# A nanobody against a helical face of a DUF6221 protein

On one helix of our target, a phenylalanine sat right beside an arginine, a greasy ring next to a positive charge. The target was a DUF6221 family protein from Streptomyces, possibly just one domain of it, and the binder was a nanobody.

The target sequence: MIELIRWLGEQLDEDERIARAAADYDDGAAHDVVGPPGTWSCLDEAQWFGPQYRGGVIAPRIGQVNAPELGAHTARHDPARVLREIEAKRDLVRFATGIHDHHETFTTGVAARLEKTLRLYALAYADRPGYREEWKP

The starting nanobody: EVQLQASGGGLVQPGGSLRLSCAASGITFKHVLTSWYRQAPGKQREVVATIFSELLILYQDSVEGRFTISRDMAKNTVYLQMNSLKPEDTAVYFCNARIPGSPGGNYWGQGTQVTVSS

Computed backbone of the complex, before any changes:
């Protein structure tokens, strides 16, 4: 369990690093953008995605994609959303760390269910270096 | 200088209720495991309830359904509502705060006596 907790924390660290870099990206143009850093939209029928301007939906060009569904997917999984998802996973990892640190105080049933839950979340990263096959459910 | 101040203990008849409070200074309860422990005479200290968030709460089997742990983040206080008290609940109750992954981040309050007797 301790190795799974540590490895999963490292995956969240790397994902957070990338998401923060994308959220902080500045194309050098002056923008009157609304919303938290890393909040993106995709214009209808356009193959562009990026932040919204104040007073309307004008997505400054962060990137261009070959199809509208690719833009919609990319904008729905923007850095701001990814960072919120990472924080929720970190709360679970912190809880699991606390239970593991003091497992003699808690029942083995709690620790076992927590490990199973973490193994399910780790499946999202099963193709990454350092993933162990014994963690598969 | 983390301080935890436990209060609210007392003498109560079987079937009665008490509410314990644990006020913190020098630490906030965000990202912290906060627990109530109890120790009866001649027994080891045991965990009664733990809260990490409103969705992540654990109870000892013997108190589940009777005790409720909660917190008020604005008051930096954790509570233990104890209903349907039994003589077996007689103990000194302690609050504890633990920072996950931090060996030095383990803090105890003073005990408060709960006595359930006719």
């Amino acid at each position: 369990m301790i190795e799974l907790i540590r490895w999963l924390g490292e995956q969240l660290d790397e994902d957070e690093r990338i998401a923060r870099a994308a959220a902080d990206y500045d194309d050098g143009a002056a923008h009157d953008v609304v919303g938290p850093p890393g909040t993106w939209s995709c214009l209808d029928e356009a193959q562009w995605f990026g932040p919204q301007y104040r007073g309307g939906v004008i997505a400054p060009r962060i990137g261009q994609v070959n199809a509208p569904e690719l833009g919609a997917h990319t904008a729905r999984h923007d850095p701001a959303r990814v960072l919120r998802e990472i924080e929720a996973k970190r709360d679970l990892v912190r809880f699991a760390t606390g239970i593991h640190d003091h497992h003699e105080t808690f029942t083995t049933g709690v620790a076992a269910r927590l490990e199973k839950t973490l193994r399910l979340y780790a499946l999202a990263y099963a193709d990454r270096p350092g993933y162990r096959e014994e963690w598969k459910p | 200088e983390v301080q935890l101040q436990a209060s609210g203990g007392g003498l109560v008849q079987p079937g009665g209720s008490l509410r314990l409070s644990c006020a913190a200074s020098g630490i906030t309860f965000k990202h912290v495991l906060t627990s109530w422990y109890r120790q009866a005479p001649g027994k080891q200290r045991e965990v009664v309830a733990t809260i990490f968030s409103e969705l992540l709460i654990l109870y000892q089997d013997s108190v589940e359904g009777r005790f409720t742990i909660s917190r008020d983040m604005a008051k930096n206080t954790v509570y233990l509502q104890m209903n349907s008290l039994k003589p077996e609940d007689t103990a000194v109750y302690f609050c504890n705060a633990r920072i996950p992954g931090s060996p030095g981040g383990n803090y105890w309050g003073q005990g408060t006596q709960v006595t359930v007797s006719s």

Every structure and outcome here was a computer's prediction of how the two might bind, with nothing measured. Numbering runs sequentially along each chain, without an antibody scheme.

That phenylalanine was the target's Phe95, and the nanobody's CDR2 gathered around it. CDR1 reached the target's Arg94 and Gly98, while CDR3 lay along the helix as far as His102. Each design changed the nanobody and was compared with the best so far, which I'll call the template.

## The helix from Asp91 to Asp101

The first design changed Leu33 to Ile and Leu58 to Ile, and it ranked far worse. Leu33, in CDR1, had rested on target Gly98, and Leu58, in CDR2, on target Phe95, Phe106 and Val110. The variant could not be placed reliably on the target. Both changes only moved a branch, so shape may have mattered, though I can't say at which position.

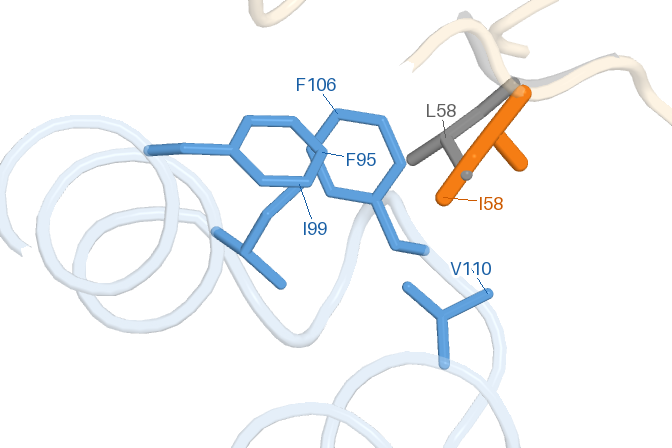
Leu58 to Ile on the template's pose, with the old side chain gray, the new one orange, and target Phe95, Ile99, Phe106 and Val110 blue. Throughout, dashed lines are the polar contacts of just the one model drawn; some don't hold up in repeat predictions, and the text doesn't count them.

Changing Leu33 to Glu and Pro100 to Asp was predicted to be severely damaging. Pro100, in CDR3, had lain against target Arg94, Thr97 and Gly98. A glycine leaves a bare patch on a helix, and covering it with acids probably meant stripping water from their charges. No dependable pose emerged.

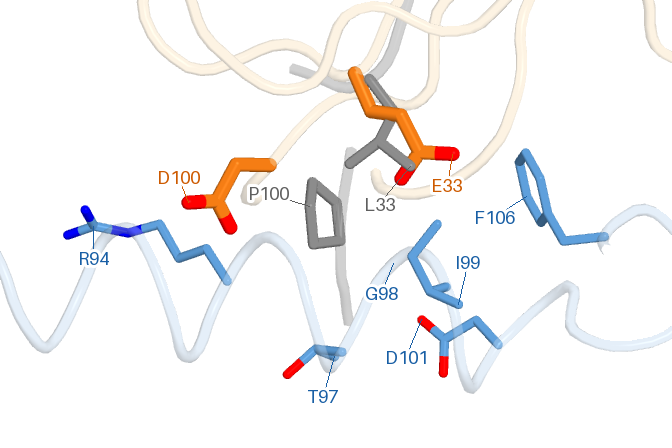
Pro100 to Asp and Leu33 to Glu on the template's pose, near target Arg94, Thr97, Gly98 and Asp101.

With His31 to Asp and Phe52 to Ile, the design ranked much worse. His31, in CDR1, had hydrogen-bonded to target Arg94, while Phe52, in CDR2, spanned target Asp91, Arg94 and Phe95. An aspartate might pair with arginine, but with the flat phenylalanine ring also gone, the model found no convincing arrangement.

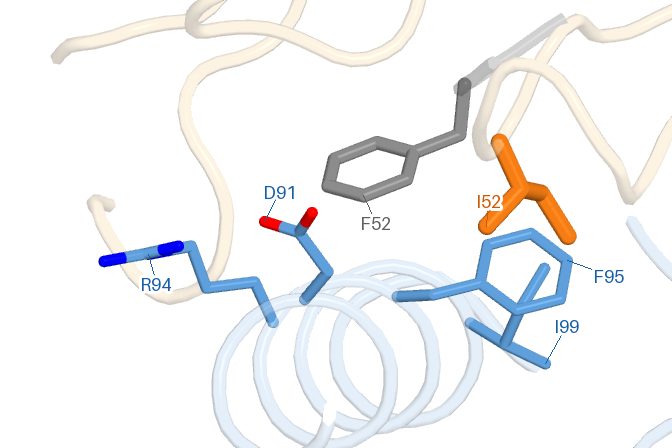
Phe52 to Ile on the template's pose, beside target Asp91, Arg94 and Phe95.

Next came Pro100 to Ser with Gly101 to His, which ranked far worse. The nanobody's Gly101 had made a backbone hydrogen bond to target Asp101. Proline restricts a loop and glycine permits unusual turns, so replacing both may have undone the shape of CDR3. The placement became uncertain.

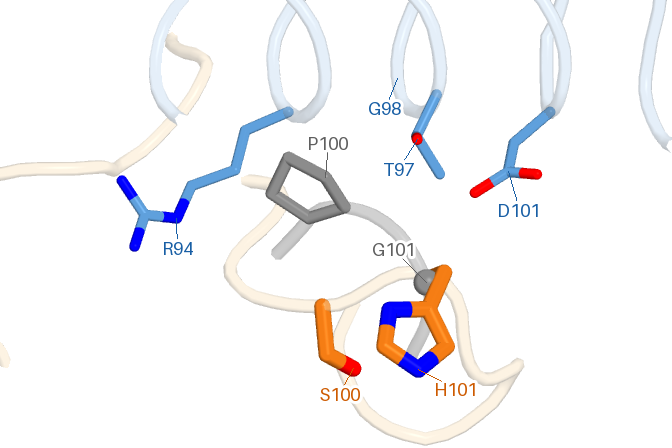
Gly101 to His and Pro100 to Ser on the template's pose, along target Arg94, Thr97, Gly98 and Asp101.

His31 to Gly, Phe52 to Ile and Leu58 to Phe were together predicted to be highly damaging. This removed both rings that had touched target Arg94 and added bulk by target Phe95 and Phe106. Lost packing or crowding could explain it, but no trustworthy pose was available to tell them apart.

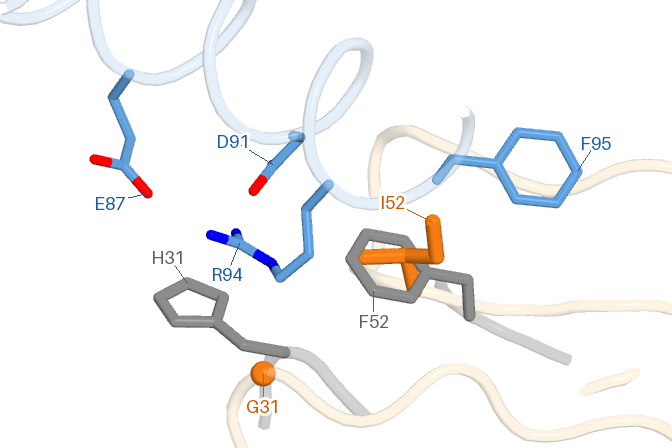
Phe52 to Ile and His31 to Gly, with target Glu87, Asp91, Arg94 and Phe95.

For Phe52 to Leu with Pro100 to Gly, the ranking was much worse, and the pose was unresolved. Leucine kept the greasiness beside target Phe95 but lacked an aromatic face. Glycine gave up the ring that had covered target Thr97 and Gly98, and probably loosened the loop.

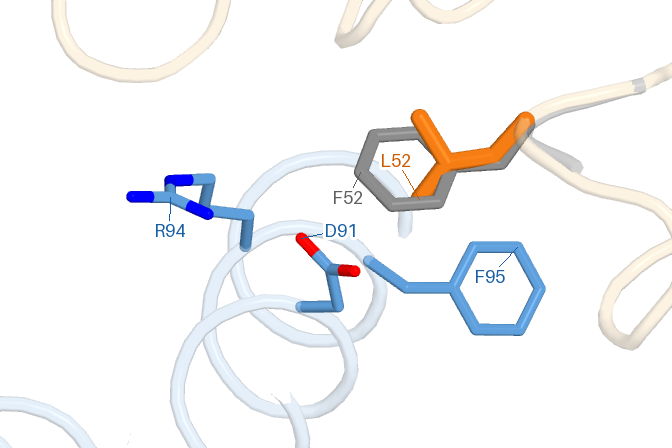
Phe52 to Leu on the template's pose, facing target Asp91, Arg94 and Phe95.

The design with His31 to Trp and Phe52 to Lys ranked far worse. Lysine could in principle reach target Asp91, but it also brought a positive charge toward Arg94. Tryptophan needed more room than the histidine that had bonded to that arginine. With no settled pose, both explanations remained guesses.

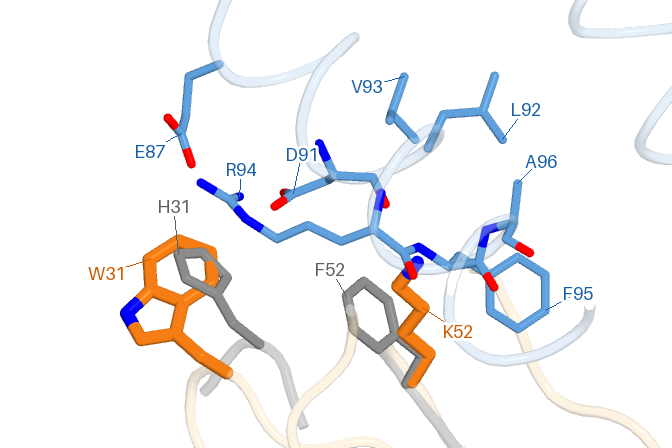
Phe52 to Lys and His31 to Trp on the template's pose, near target Glu87, Asp91, Arg94 and Phe95.

Leu33 to Ile, paired with Pro100 to Asn, was predicted to be very damaging. Both original residues had covered target Gly98, and the variant had no reliable fit. I'd infer that this shallow patch suited compact, closely fitting carbon, although neither position was ever changed alone.

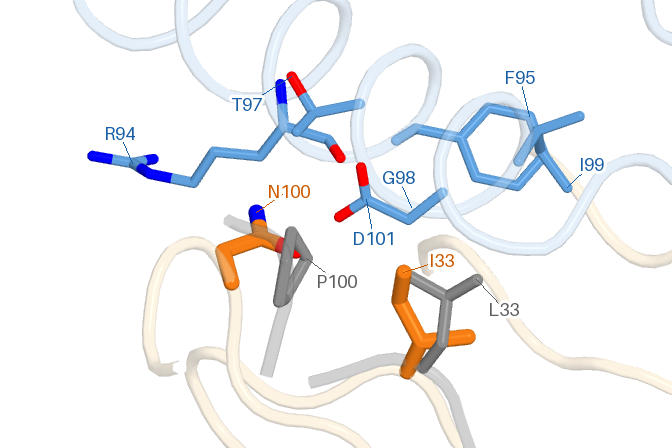
Pro100 to Asn and Leu33 to Ile on the template's pose, around target Arg94, Thr97, Gly98 and Ile99.

When Thr50 went to Val and Phe52 to Asp, the design ranked far worse, with no credible placement. Thr50, in CDR2, had made no lasting contact. The aspartate was the likelier problem, since it replaced a well-packed ring with a negative charge next to target Asp91.

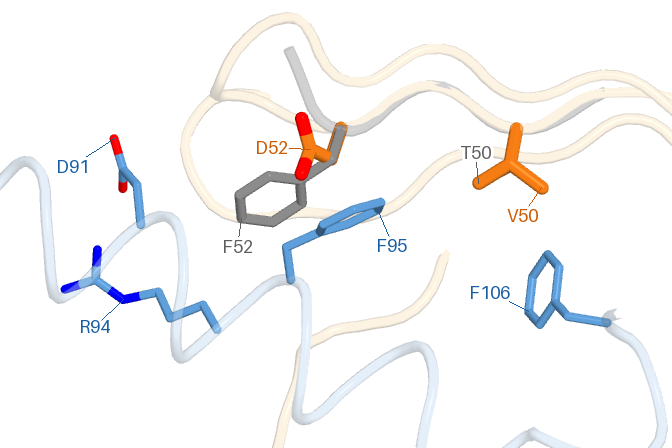
Phe52 to Asp and Thr50 to Val on the template's pose, with target Asp91, Arg94, Phe95 and Phe106.

Phe52 to Asn and Pro100 to Gln gave a much worse ranking. Amides can form hydrogen bonds, but these replaced the nonpolar rings that had packed around target Arg94. The pose was left in doubt, suggesting that polar groups could not make up for that surface.

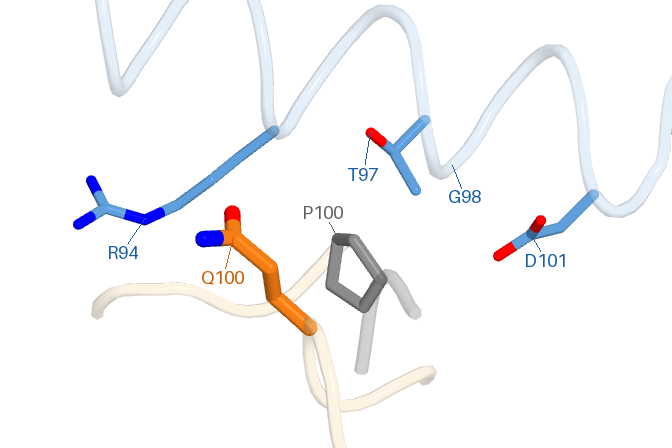
Pro100 to Gln on the template's pose, beside target Arg94, Thr97, Gly98 and Asp101.

## Around Phe95

Phe52 to Arg, Leu56 to Trp and Gly101 to Lys were predicted to be strongly damaging as a set. Leu56, in CDR2, had touched target Phe95. The new positive charges had possible partners in target Asp91 and Asp101, yet no firm pose formed. Added bulk, or repulsion from target Arg94, may have outweighed any attraction. The starting nanobody remained the template.

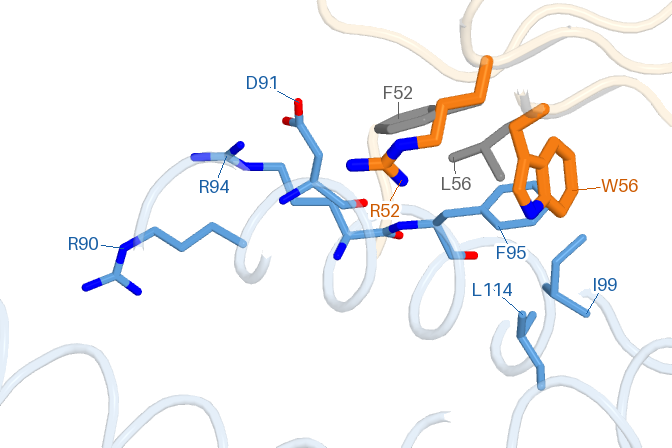
Phe52 to Arg and Leu56 to Trp on the template's pose, near target Arg90, Asp91, Arg94 and Phe95.

Phe52 to Tyr and Leu56 to Tyr were predicted to be advantageous, and this design became the template. Tyr52 kept the packing on target Asp91, Arg94 and Phe95 and added hydrogen bonds to the first two. Tyr56 still touched target Phe95 and now reached Asp91 and Leu92. Tyrosine plausibly suited this mixed surface by offering a ring to the greasy parts and a hydroxyl to the charges. The credit belonged to the pair.

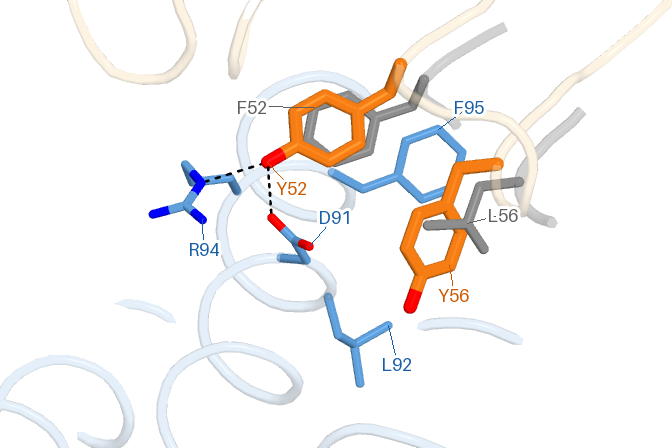
Phe52 to Tyr and Leu56 to Tyr, against target Asp91, Leu92, Arg94 and Phe95.

On that template, Tyr52 to Ile with Asn96 to Ser ranked far worse. Asn96, at the base of CDR3, had no regular target contact, whereas Tyr52 had both packed and hydrogen-bonded. Isoleucine offered neither ring nor hydroxyl, and the model could not settle on a pose. Every nonaromatic replacement at 52 had fared badly, though always alongside other changes.

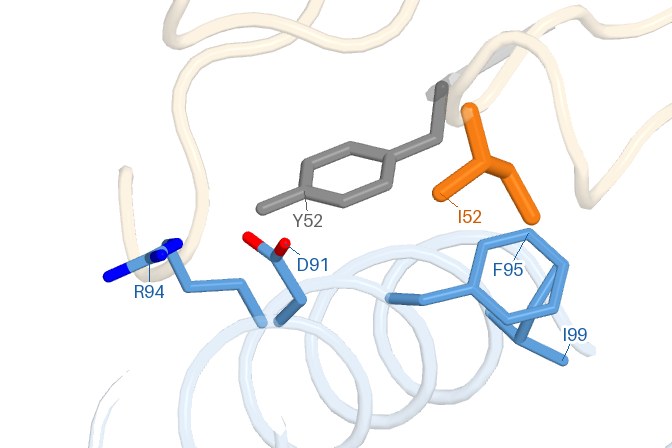
Tyr52 to Ile on the template's pose, by target Asp91, Arg94 and Phe95.

## His102 and the Phe106 patch

The design carrying Tyr59 to Val and Arg98 to His ranked better and took over as the template. Position 59, in CDR2, had no consistent contact before or after. In CDR3, Arg98 had only packed on target His102, whereas His98 packed on and hydrogen-bonded to both Asp101 and His102. A compact ring able to donate and accept hydrogen bonds probably fitted this polar pair well, though an indirect effect of Val59 remained possible.

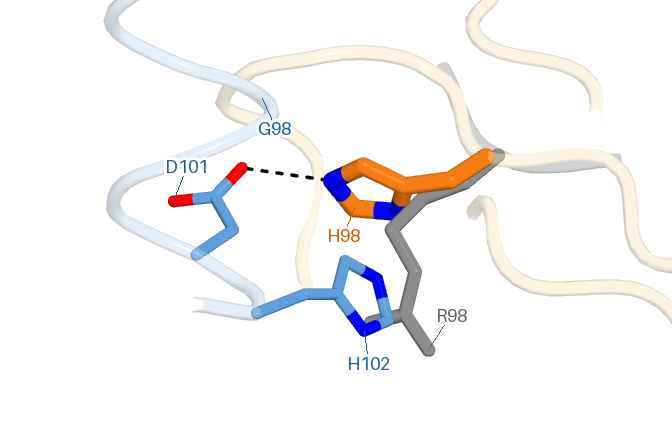
Arg98 to His, with target Gly98, Asp101 and His102.

Leu58 to Val, Ser102 to Asp and Asn106 to Trp were predicted to be tolerated, leaving the ranking about level and the template unchanged. Val58 kept target Phe95, Phe106 and Val110 but lost Ile99, which the template's leucine had reached. In CDR3, Trp106 lay against target Asp101 and His102, where asparagine had only grazed His102, while position 102 stayed clear of the target. Framework Tyr37 also met target His102. Why the extra contacts brought no gain was unclear.

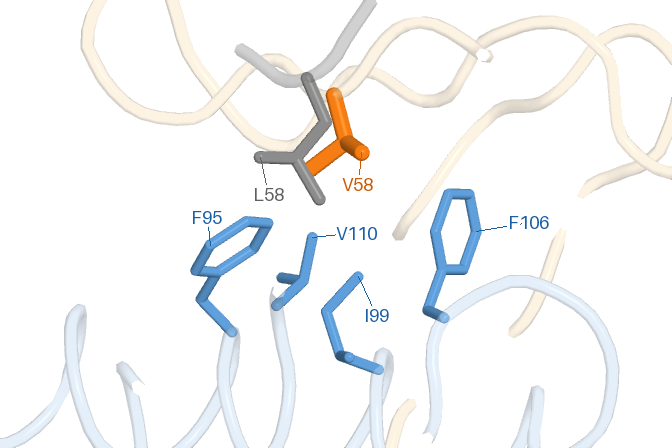
Leu58 to Val, among target Phe95, Ile99, Phe106 and Val110.

Thr50 to Ile, with Leu58 to Val and Asn106 to Trp, ranked better, and all three changes were carried forward. Thr50 had by now been touching target Phe106; Ile50 instead packed on Ile99 and His102. Val58 and Trp106 made the same contacts as in the previous design. In the framework, Tyr37 and Val47 left target Thr105 and gained His102 and Glu104 respectively, while Gln60 reached target Phe106.

Isoleucine may have covered the nonpolar surface at target Ile99 that the shorter valine had left. That made it the likeliest source of the gain, although this design also differed from the previous one in keeping the nanobody's Ser102.

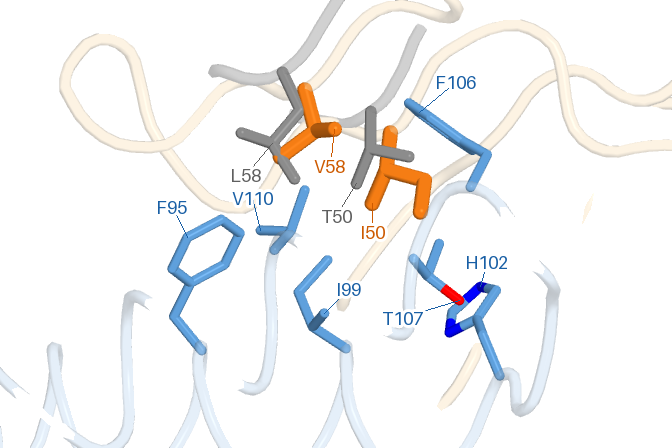
Leu58 to Val and Thr50 to Ile, with target Phe95, Ile99, His102, Phe106 and Val110.

Phe29 to Leu and Ser102 to Asp left the ranking essentially unchanged, and neither was kept. Position 29, in CDR1, made no sustained contact either way, and position 102 only brushed target Asp101 as serine or aspartate. Both probably lay too far out to matter much.

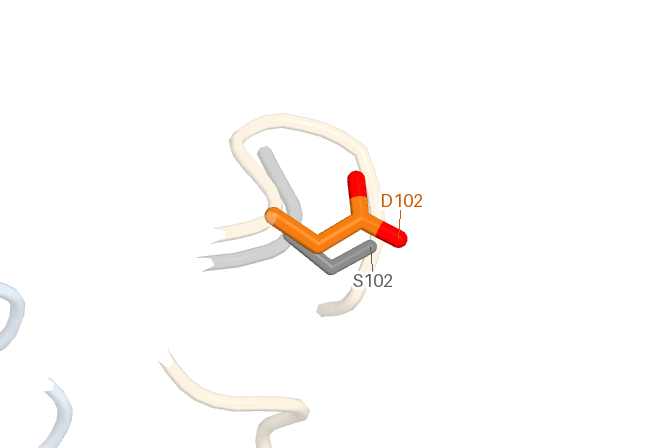
Ser102 to Asp, with no target residue near enough to be drawn.

## The whole interface

The best design overall carried Ile50, Tyr52, Tyr56, Val58, Val59, His98 and Trp106. It ranked far better than the start, with moderate confidence in its predicted interface.

Its sequence: EVQLQASGGGLVQPGGSLRLSCAASGITFKHVLTSWYRQAPGKQREVVAIIYSELYIVVQDSVEGRFTISRDMAKNTVYLQMNSLKPEDTAVYFCNAHIPGSPGGWYWGQGTQVTVSS

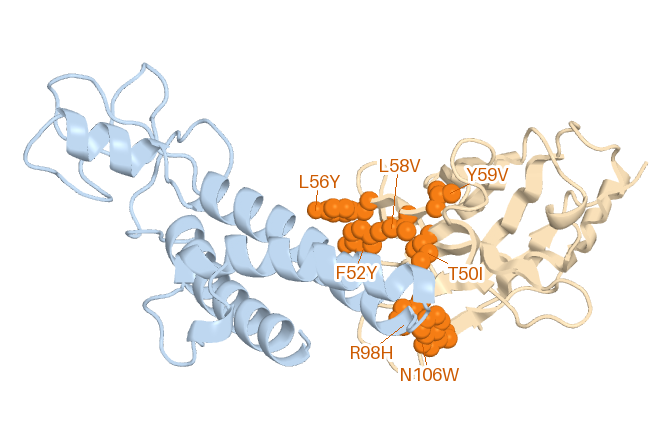
The final complex, with the target pale blue, the nanobody pale orange and the side chains that differ from the start as orange spheres.

So what did this target want? Around its Asp91, Arg94 and Phe95, the predictions favored tyrosines at nanobody positions 52 and 56, with Tyr52 hydrogen-bonding to Asp91 and the original His31 to Arg94. Over target Gly98, they favored keeping Leu33 and Pro100, followed by Gly101 for its backbone bond to target Asp101.

At target Asp101 and His102, they favored rings with polar groups: His98 and framework Tyr37 supplied hydrogen bonds, and Trp106 added packing. The greasy stretch of target Ile99, Phe106 and Val110 suited modest aliphatic side chains, Ile50 and Val58, backed by framework Val47.

The predictions argued against nonaromatic residues at 52, charges over target Gly98, and disturbing the proline and glycine of CDR3. Because changes always came in groups, those cautions were firmer for the combinations than for any one residue.